A loop phenylalanine followed by two histidines marks the binding site on the target, a DUF3081 domain-containing protein from an unclassified Shewanella. The binder was a helical minibinder of 93 residues. All structures and binding effects were computed rather than measured, and may be mistaken.

Target sequence: MHNELDIRWALSVAGKIRDQGTLISNSDDPTLEYRLGTITLETDIDGYTIKLTDGRAKLTLFFHHKYELEYPDVTAMEGFMARLHELDKQSLE

Starting binder sequence: MSERARRLIQRPFGELTEKELSLLLDLVAPDLAEAYHYGEDGAEPYTKSEIEFYFDLIKDVYVKRMRNDGVDERLIRRLIRDWEREKRRILSQ

Structure prediction before any mutation:
């Protein structure tokens, strides 16, 4: 794929979800989960790795400017990206 | 992340000694400092707001893990204080 995801942009969306989302925390779960709209931000136990998902596609952001994007088909990927862009554009209260 | 930090992260935090928990934080903070001041693998350094995001996220994850595992609250508060002091030191450079 010649078009790379802008990781810095993705981190800014993750930050918005953490700051404005609803914390969903289970006392038995060692990780954290924040939800804003249809997008969930999940943490790993290391605290470095974050995952953004809409339930079908998943974007994993690794600390060293690396990412993985998993999706069952192109429609899922495009829908996920559209939802991220929508969150990025919203003025949320 | 160092292999030593990875091994500590994989263990239940309730099984770690005070020294091991302190060591873990001493291993993680320099990774953030390097990413902020120098970047990594030819990538540009992270911005101040990006590093703030990581400092805060790691704190939230590790505090949750410590509490879930029954780590003494006085120790947790001291580790938070030390972490926040290191965060301020790094971001003021």
């Amino acid at each position: 794929m010649h078009n790379e995801l802008d990781i810095r942009w993705a981190l800014s969306v993750a930050g918005k979800i953490r700051d404005q989302g609803t914390l969903i925390s289970n006392s038995d779960d060692p990780t954290l989960e924040y939800r804003l709209g249809t997008i969930t931000l999940e943490t790993d136990i290391d605290g470095y790795t974050i995952k953004l998902t809409d339930g079908r596609a998943k974007l994993t952001l690794f600390f060293h400017h690396k990412y993985e994007l998993e999706y069952p088909d192109v429609t899922a990927m495009e829908g996920f990206m559209a939802r991220l862009h929508e969150l990025d554009k919203q003025s949320l209260e | 992340m160092s292999e030593r930090a990875r091994r500590l992260i994989q263990r239940p935090f309730g099984e770690l000694t005070e020294k091991e928990l302190s060591l873990l934080l001493d291993l993680v903070a320099p990774d953030l400092a390097e990413a902020y001041h120098y970047g990594e693998d030819g990538a540009e350094p992270y911005t101040k707001s990006e590093i703030e995001f990581y400092f805060d996220l790691i704190k939230d994850v590790y505090v949750k893990r410590m509490r879930n595992d029954g780590v003494d609250e006085r120790l947790i508060r001291r580790l938070i204080r030390d972490w926040e002091r290191e965060k301020r030191r790094i971001l003021s450079q």

The binder's third helix lay across the site, from target Arg8 and Arg18 to the loops bearing target Pro30 and Ile45. Its second helix and the following loop met target Tyr48 and Phe63 to His65. Each trial mutated the incumbent, the best binder up to that point.

In trial 1, p.Glu40Gly/p.Glu52Arg increased predicted affinity. Removing the binder's loop glutamate cost a hydrogen bond to target His64, but binder Asp41 and Ala43 now met that histidine, and Asp41 formed a salt bridge with target Lys66. Glycine may have let the loop settle differently. Position 52 made no lasting target contact in either form. Both mutations were carried forward.

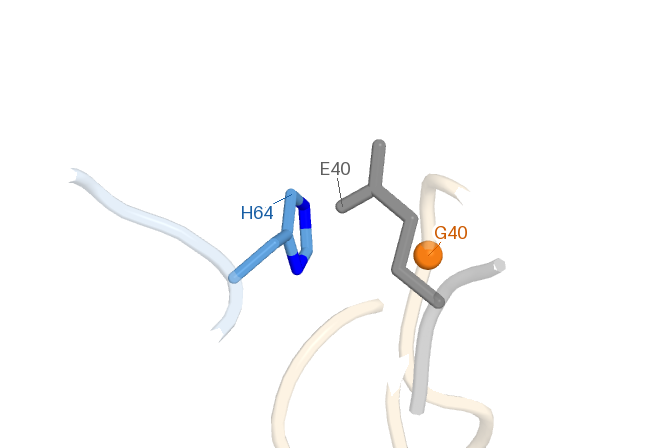
The p.Glu40Gly site beside target His64, with the old side chain gray, the new one orange and target residues blue. In every panel, a dashed line is a polar contact in that particular model; the text counts only contacts that most of the models share.

Computed binding went down sharply with p.Leu32Arg/p.Asp60Val in trial 2, and the variant could not be placed reliably. Binder Leu32, in the second helix, had rested against target Phe63, while Asp60, in the third, had paired with target Arg18 and hydrogen-bonded to Tyr34. Either adding charge at a hydrophobic contact or removing the arginine's partner could have been responsible.

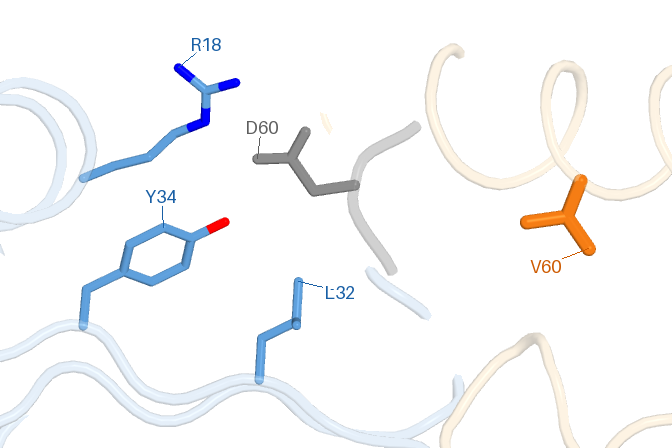
The p.Asp60Val site, laid onto the earlier pose, with target Arg18, Leu32 and Tyr34.

Trial 3, p.Ala35Phe/p.Lys64Arg/p.Asn68Ser, was expected to be a weaker binder. Binder Arg64 kept the lysine's hydrogen bonds to the backbone of target Asn26 and Asp29 but lost those to Ser25 and Thr31, and the shorter Ser68 scarcely reached the same loop. Binder Phe35 extended to target His64, possibly displacing binder Asp41 and Ala43, which lost contact with it.

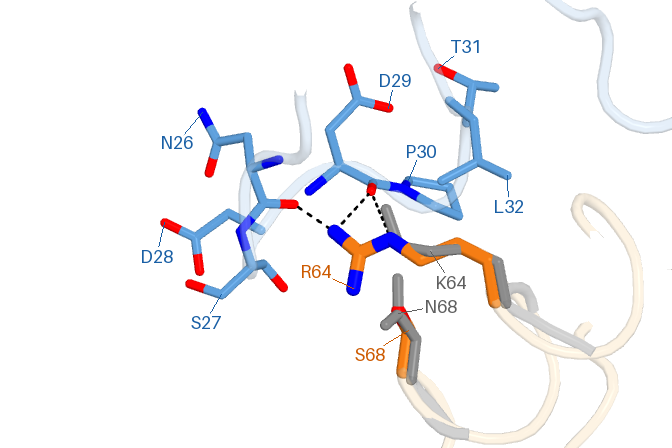
The p.Lys64Arg/p.Asn68Ser sites along the target segment from Asn26 to Leu32.

With p.Leu57Asn/p.Asn68Leu/p.Trp83His in trial 4, computed binding went up. Binder Leu57, midway along the third helix, had touched target Thr43 and Ile50; asparagine instead hydrogen-bonded to Thr43 and Arg18, suggesting that a small amide suited these polar neighbors. Binder position 68 made the opposite exchange, giving up backbone hydrogen bonds for leucine contacts with target Ser27 and Pro30. Position 83 stayed off the interface. The individual contributions were unresolved, and all three mutations entered the incumbent.

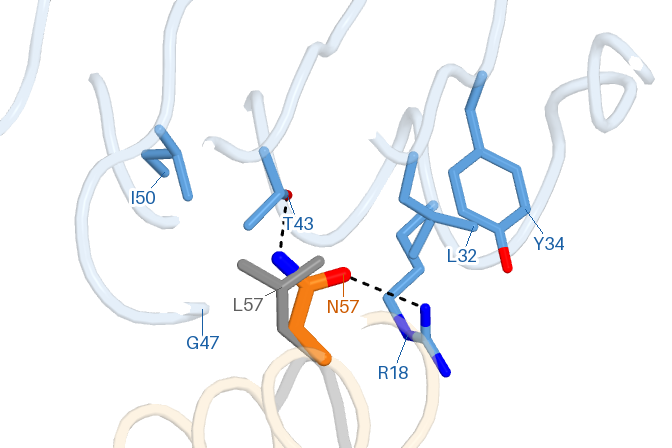
The p.Leu57Asn site among target Arg18, Tyr34, Thr43 and Ile50.

Predicted affinity decreased greatly in trial 5, with p.Met1Leu/p.Phe53His/p.Tyr54Arg. Binder Phe53 had covered target Leu11, Ala14, Gly15, Arg18 and Ile50; histidine retained only Gly15, adding a hydrogen bond to Asp19. Binder Arg54 reached the backbone of target Tyr48 but lost Leu11, while Leu1 preserved methionine's contact with Tyr48. The new polar bonds probably could not repay the lost hydrophobic burial.

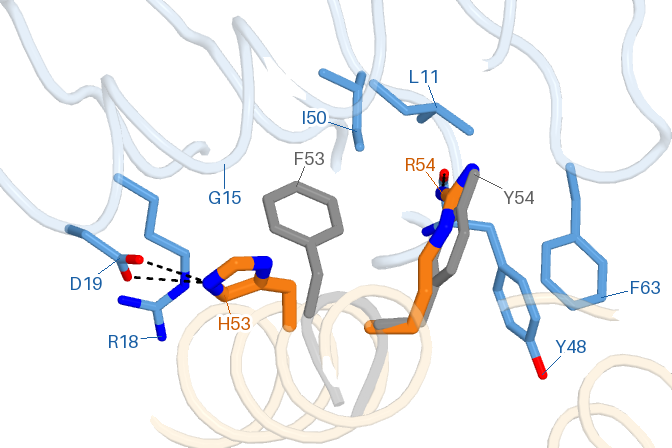
The p.Phe53His/p.Tyr54Arg sites with target Leu11, Gly15, Asp19, Tyr48 and Phe63.

Trial 6 introduced p.Glu44Ser/p.Asp60Val and gave a far weaker predicted binder, with no dependable bound arrangement. The mutations removed the salt bridges from binder Glu44 to target Arg8 and from binder Asp60 to target Arg18. Sharing Val60 with trial 2 made that substitution the likelier cause, although it was never tested alone.

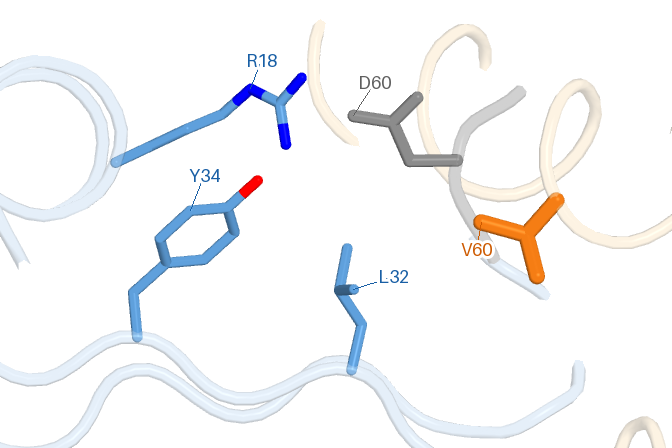
The p.Asp60Val site, superimposed on the earlier pose, near target Arg18, Leu32 and Tyr34.

For p.Lys64Gln/p.Arg65Met in trial 7, computed binding went down. Binder Lys64 had donated hydrogen bonds to the backbone of target Asp29 and Thr31, and Arg65 to that of Ile45. Glutamine merely touched target Leu32, and methionine kept only nonpolar contact with Ile45. Long cationic side chains seemed better suited to these backbone carbonyls. Binder Asn57 also lost its bonds to target Arg18 and Thr43.

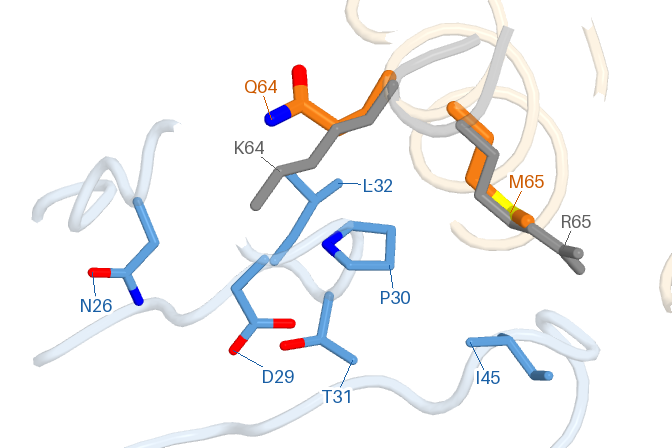
The p.Lys64Gln/p.Arg65Met sites with target Asp29, Thr31, Leu32 and Ile45.

In trial 8, p.Leu32Phe/p.Ala43Val decreased predicted affinity. Binder Phe32 added target Tyr48 to its contact with Phe63, but Val43 lost target His64, and neighboring binder Glu44 lost its backbone hydrogen bond to target His65. The extra bulk may have shifted the binder's loop.

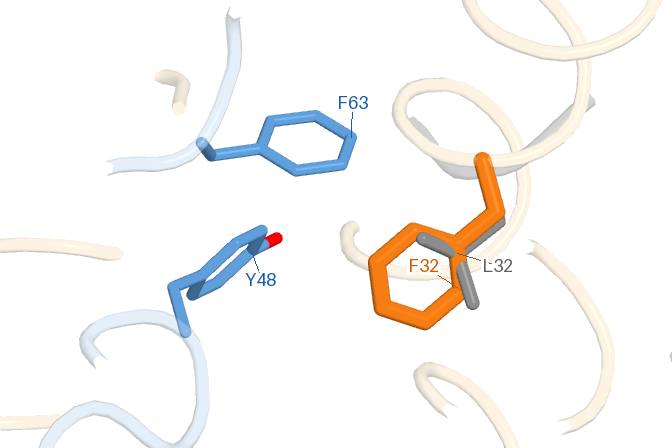
The p.Leu32Phe site next to target Tyr48 and Phe63.

A weaker binder was also expected from p.Val28Ile/p.Asp31Arg/p.Tyr62Leu in trial 9. Binder Arg31 lay against target Tyr48 and Phe63 but lacked aspartate's hydrogen bond to the tyrosine. Binder Leu62 could not reproduce Tyr62's bond to the backbone of target Asp46 and only grazed Ile45. Position 28 remained marginal, so the lost hydrogen bonds offered the simplest explanation.

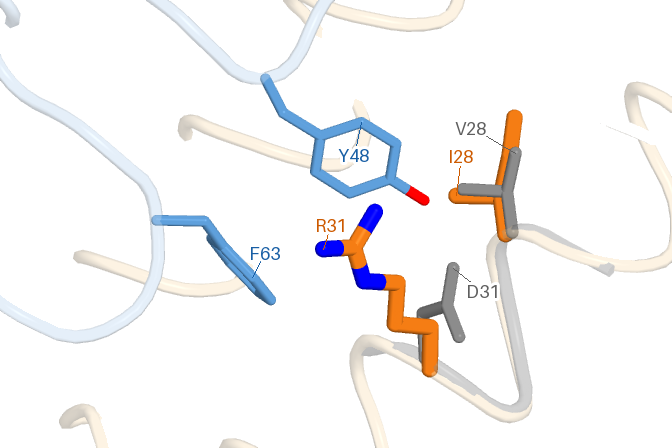
The p.Val28Ile/p.Asp31Arg sites with target Tyr48 and Phe63.

Trial 10, p.Val28Lys/p.Glu50Asp, brought a large decrease in predicted affinity. Binder Asp50, one methylene shorter than glutamate, still touched target Leu11 but no longer paired with Arg8. Binder Lys28 reached target Tyr48, while binder Asp31 lost its close fit against that ring. Either disturbance may have contributed.

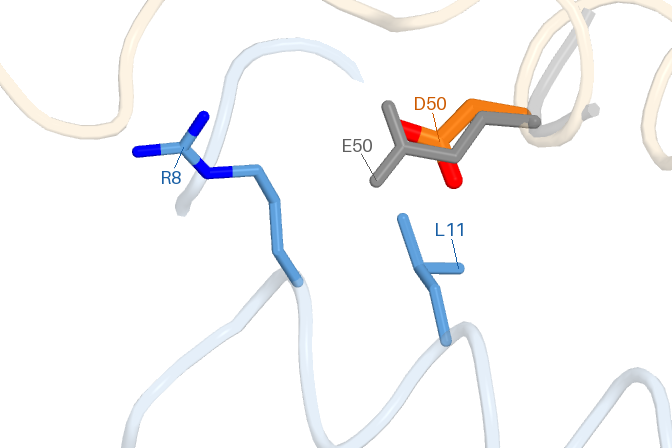
The p.Glu50Asp site beside target Arg8 and Leu11.

Computed binding went down with p.Gln10Glu/p.Glu50Asp/p.Lys64Arg in trial 11. Binder Asp50 again missed the salt bridge to target Arg8, and Arg64 exchanged the backbone hydrogen bond at target Thr31 for one at Asn26. Binder position 10, in the first helix, lost only a glancing contact with target Ile45. Conserving charge apparently did not conserve fit.

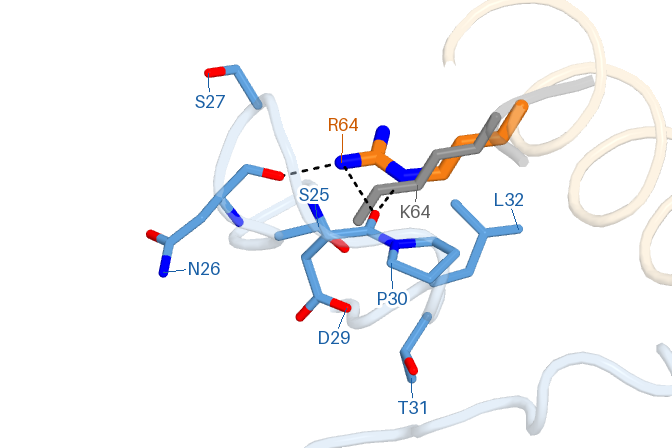
The p.Lys64Arg site with target Asn26, Asp29, Pro30 and Thr31.

In trial 12, p.Met1Phe/p.Glu44Lys/p.Arg65Asn yielded a weaker predicted binder. Binder Lys44 kept the backbone bond to target His65 but replaced the salt bridge to Arg8 with a probably repulsive pairing of positive charges. Binder Asn65 bonded to the backbone of target Pro30 instead of Ile45, and Phe1 stayed against target Tyr48.

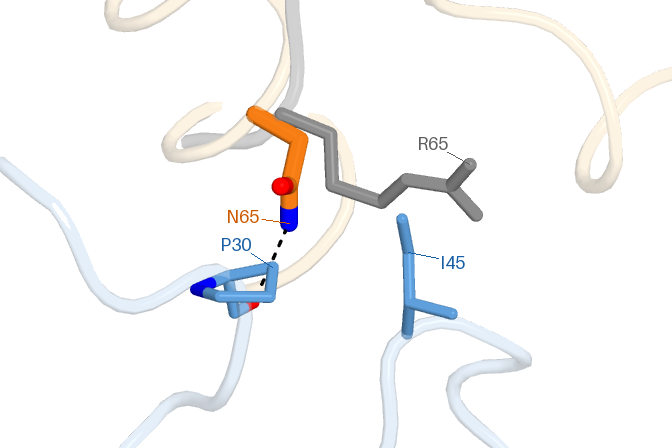
The p.Arg65Asn site between target Pro30 and Ile45.

The p.Glu50Asp/p.Phe53Trp pair in trial 13 decreased predicted affinity substantially. Here binder Asp50 did bridge to target Arg8, yet both it and Trp53 lost target Leu11, and binder Pro45 lost its backbone bond to Arg8. The larger ring and shorter acid may together have loosened the fit along this target helix.

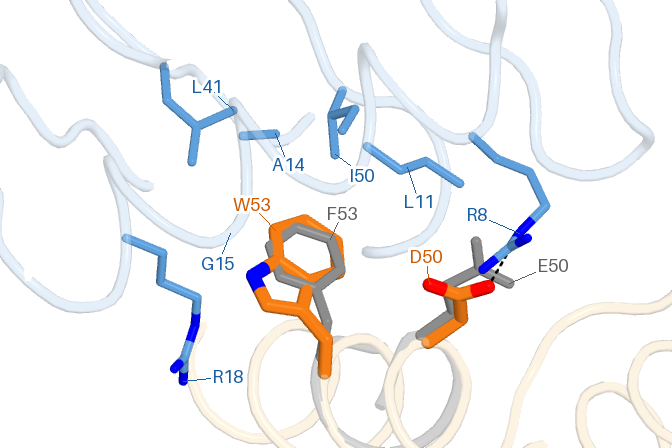
The p.Glu50Asp/p.Phe53Trp sites with target Arg8, Leu11, Ala14, Arg18 and Ile50.

Trial 14, p.Tyr62Asn/p.Leu68Lys, lowered computed binding. Binder Asn62 fell short of target Asp46, and Lys68 left target Pro30 for Asp28 without forming a salt bridge. Binder Val61 also lost target Thr43, Ile45 and Gly47, suggesting that this end of the helix sat less snugly.

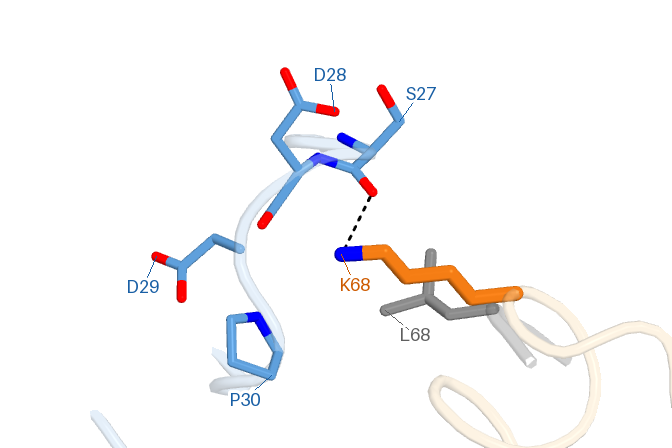
The p.Leu68Lys site alongside target Ser27 to Pro30.

With p.Asp56Pro/p.Asp60Trp/p.Arg65Glu in trial 15, predicted affinity decreased steeply and the binder's placement became uncertain. Tryptophan removed the charge partner of target Arg18, and glutamate removed the donor to the Ile45 backbone. Binder Asp56 had hardly contacted the target, but proline there could have distorted the third helix.

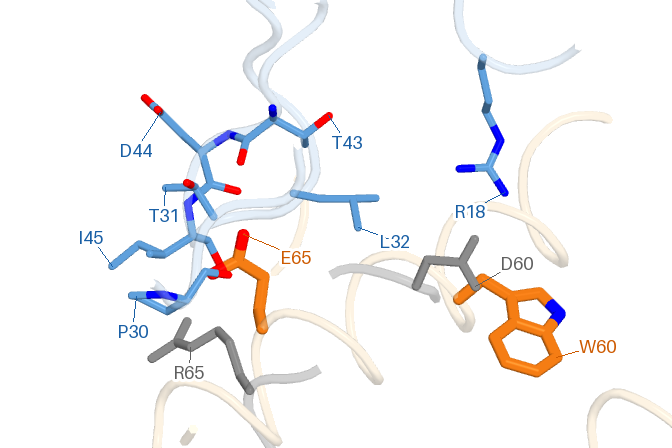
The p.Asp60Trp/p.Arg65Glu sites, laid onto the earlier pose, with target Arg18, Pro30 and Ile45.

Trial 16, p.Pro45Ser/p.Ile58Lys/p.Arg65Ser, was expected to be a much weaker binder. Binder Ser45 preserved the backbone bond to target Arg8. However, Lys58 lost isoleucine's contact with target Tyr48, probably leaving a charge in a nonpolar spot by Gly47, and the short Ser65 lost the hydrogen bond to target Ile45.

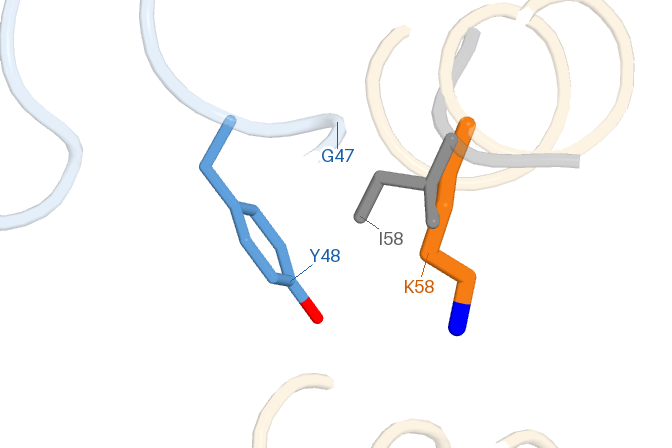
The p.Ile58Lys site next to target Gly47 and Tyr48.

In trial 17, computed binding went down with p.Leu32Phe/p.Tyr62His/p.Arg65Tyr. Binder His62 bonded to the backbone of target Ile45 rather than Asp46, while Tyr65 lay against Pro30 and Ile45 without a hydrogen bond. Binder Phe32 again reached target Tyr48. The added aromatic contacts apparently did not offset the losses, which included binder Asn57's bond to target Arg18.

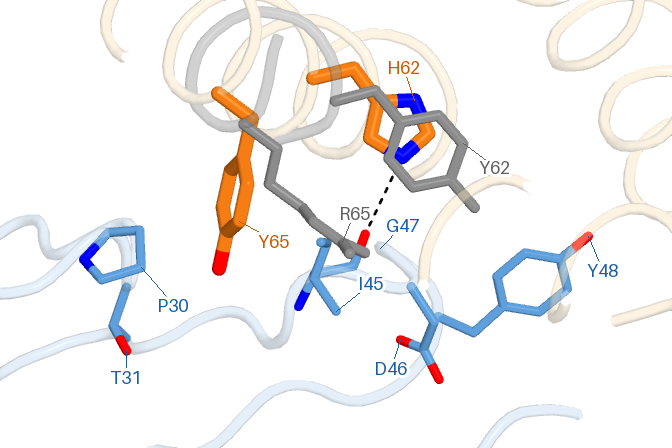
The p.Tyr62His/p.Arg65Tyr sites with target Pro30 and Ile45 to Tyr48.

Predicted affinity decreased with p.Glu50Gln/p.Arg65Gln in trial 18. Binder Gln50 kept target Leu11 but traded the Arg8 salt bridge for a bond to that residue's backbone, and Gln65 retained the bond to target Ile45. The binder's loop also lost links to target Arg8, His64 and Lys66. Charge, as well as reach, therefore seemed to matter at one or both positions.

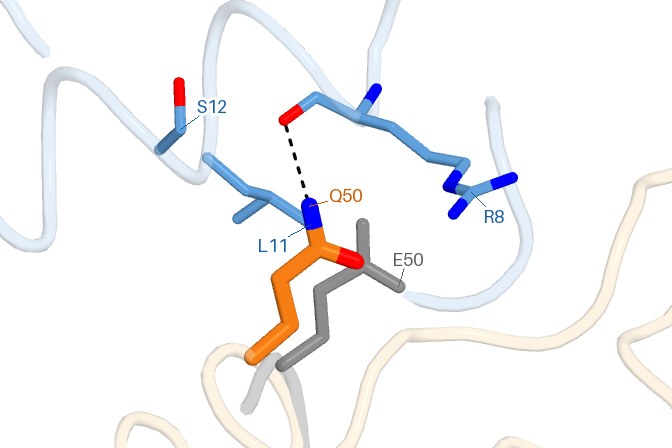
The p.Glu50Gln site with target Arg8, Leu11 and Ser12.

The best design overall came from trial 4 and carried p.Glu40Gly/p.Glu52Arg/p.Leu57Asn/p.Asn68Leu/p.Trp83His. Its interface was modelled with confidence, and it was expected to be a much stronger binder than the starting design.

Final binder sequence: MSERARRLIQRPFGELTEKELSLLLDLVAPDLAEAYHYGGDGAEPYTKSEIRFYFDNIKDVYVKRMRLDGVDERLIRRLIRDHEREKRRILSQ

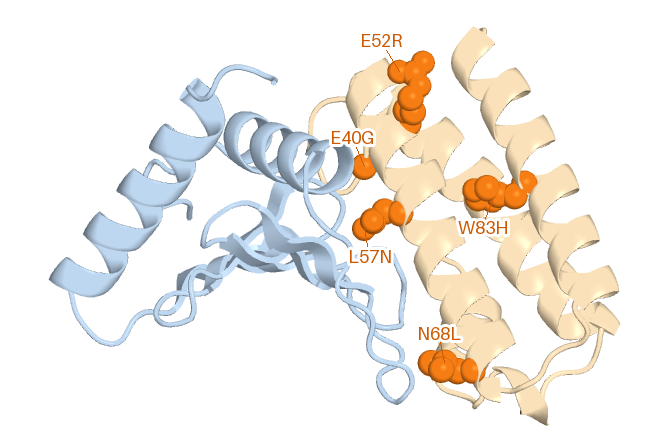
The final complex, with the target pale blue, the binder pale orange and side chains differing from the start as orange spheres.

Because mutations always came in groups, the preferences at single positions remained inferences. The predictions favored acidic binder residues facing the target's arginines: Asp60 at Arg18, and Glu44 and Glu50 at Arg8. Between them, they favored Phe53 and Tyr54 over the patch around target Leu11, the small polar Asn57 at target Arg18 and Thr43, and nonpolar Ile58 and Val61 by target Gly47. The target's loops were best served by hydrogen-bond donors with sufficient reach, namely binder Tyr62, Lys64 and Arg65, with Leu68 against target Pro30. Binder Asp31 suited target Tyr48, while modestly sized Leu32, Ala35 and Ala43 and a glycine-containing loop suited target Phe63 to Lys66. The predictions disfavored replacing Asp60, shortening or neutralizing Glu50, placing positive charge by target Arg8 or in the hydrophobic contacts, and enlarging side chains that already fitted.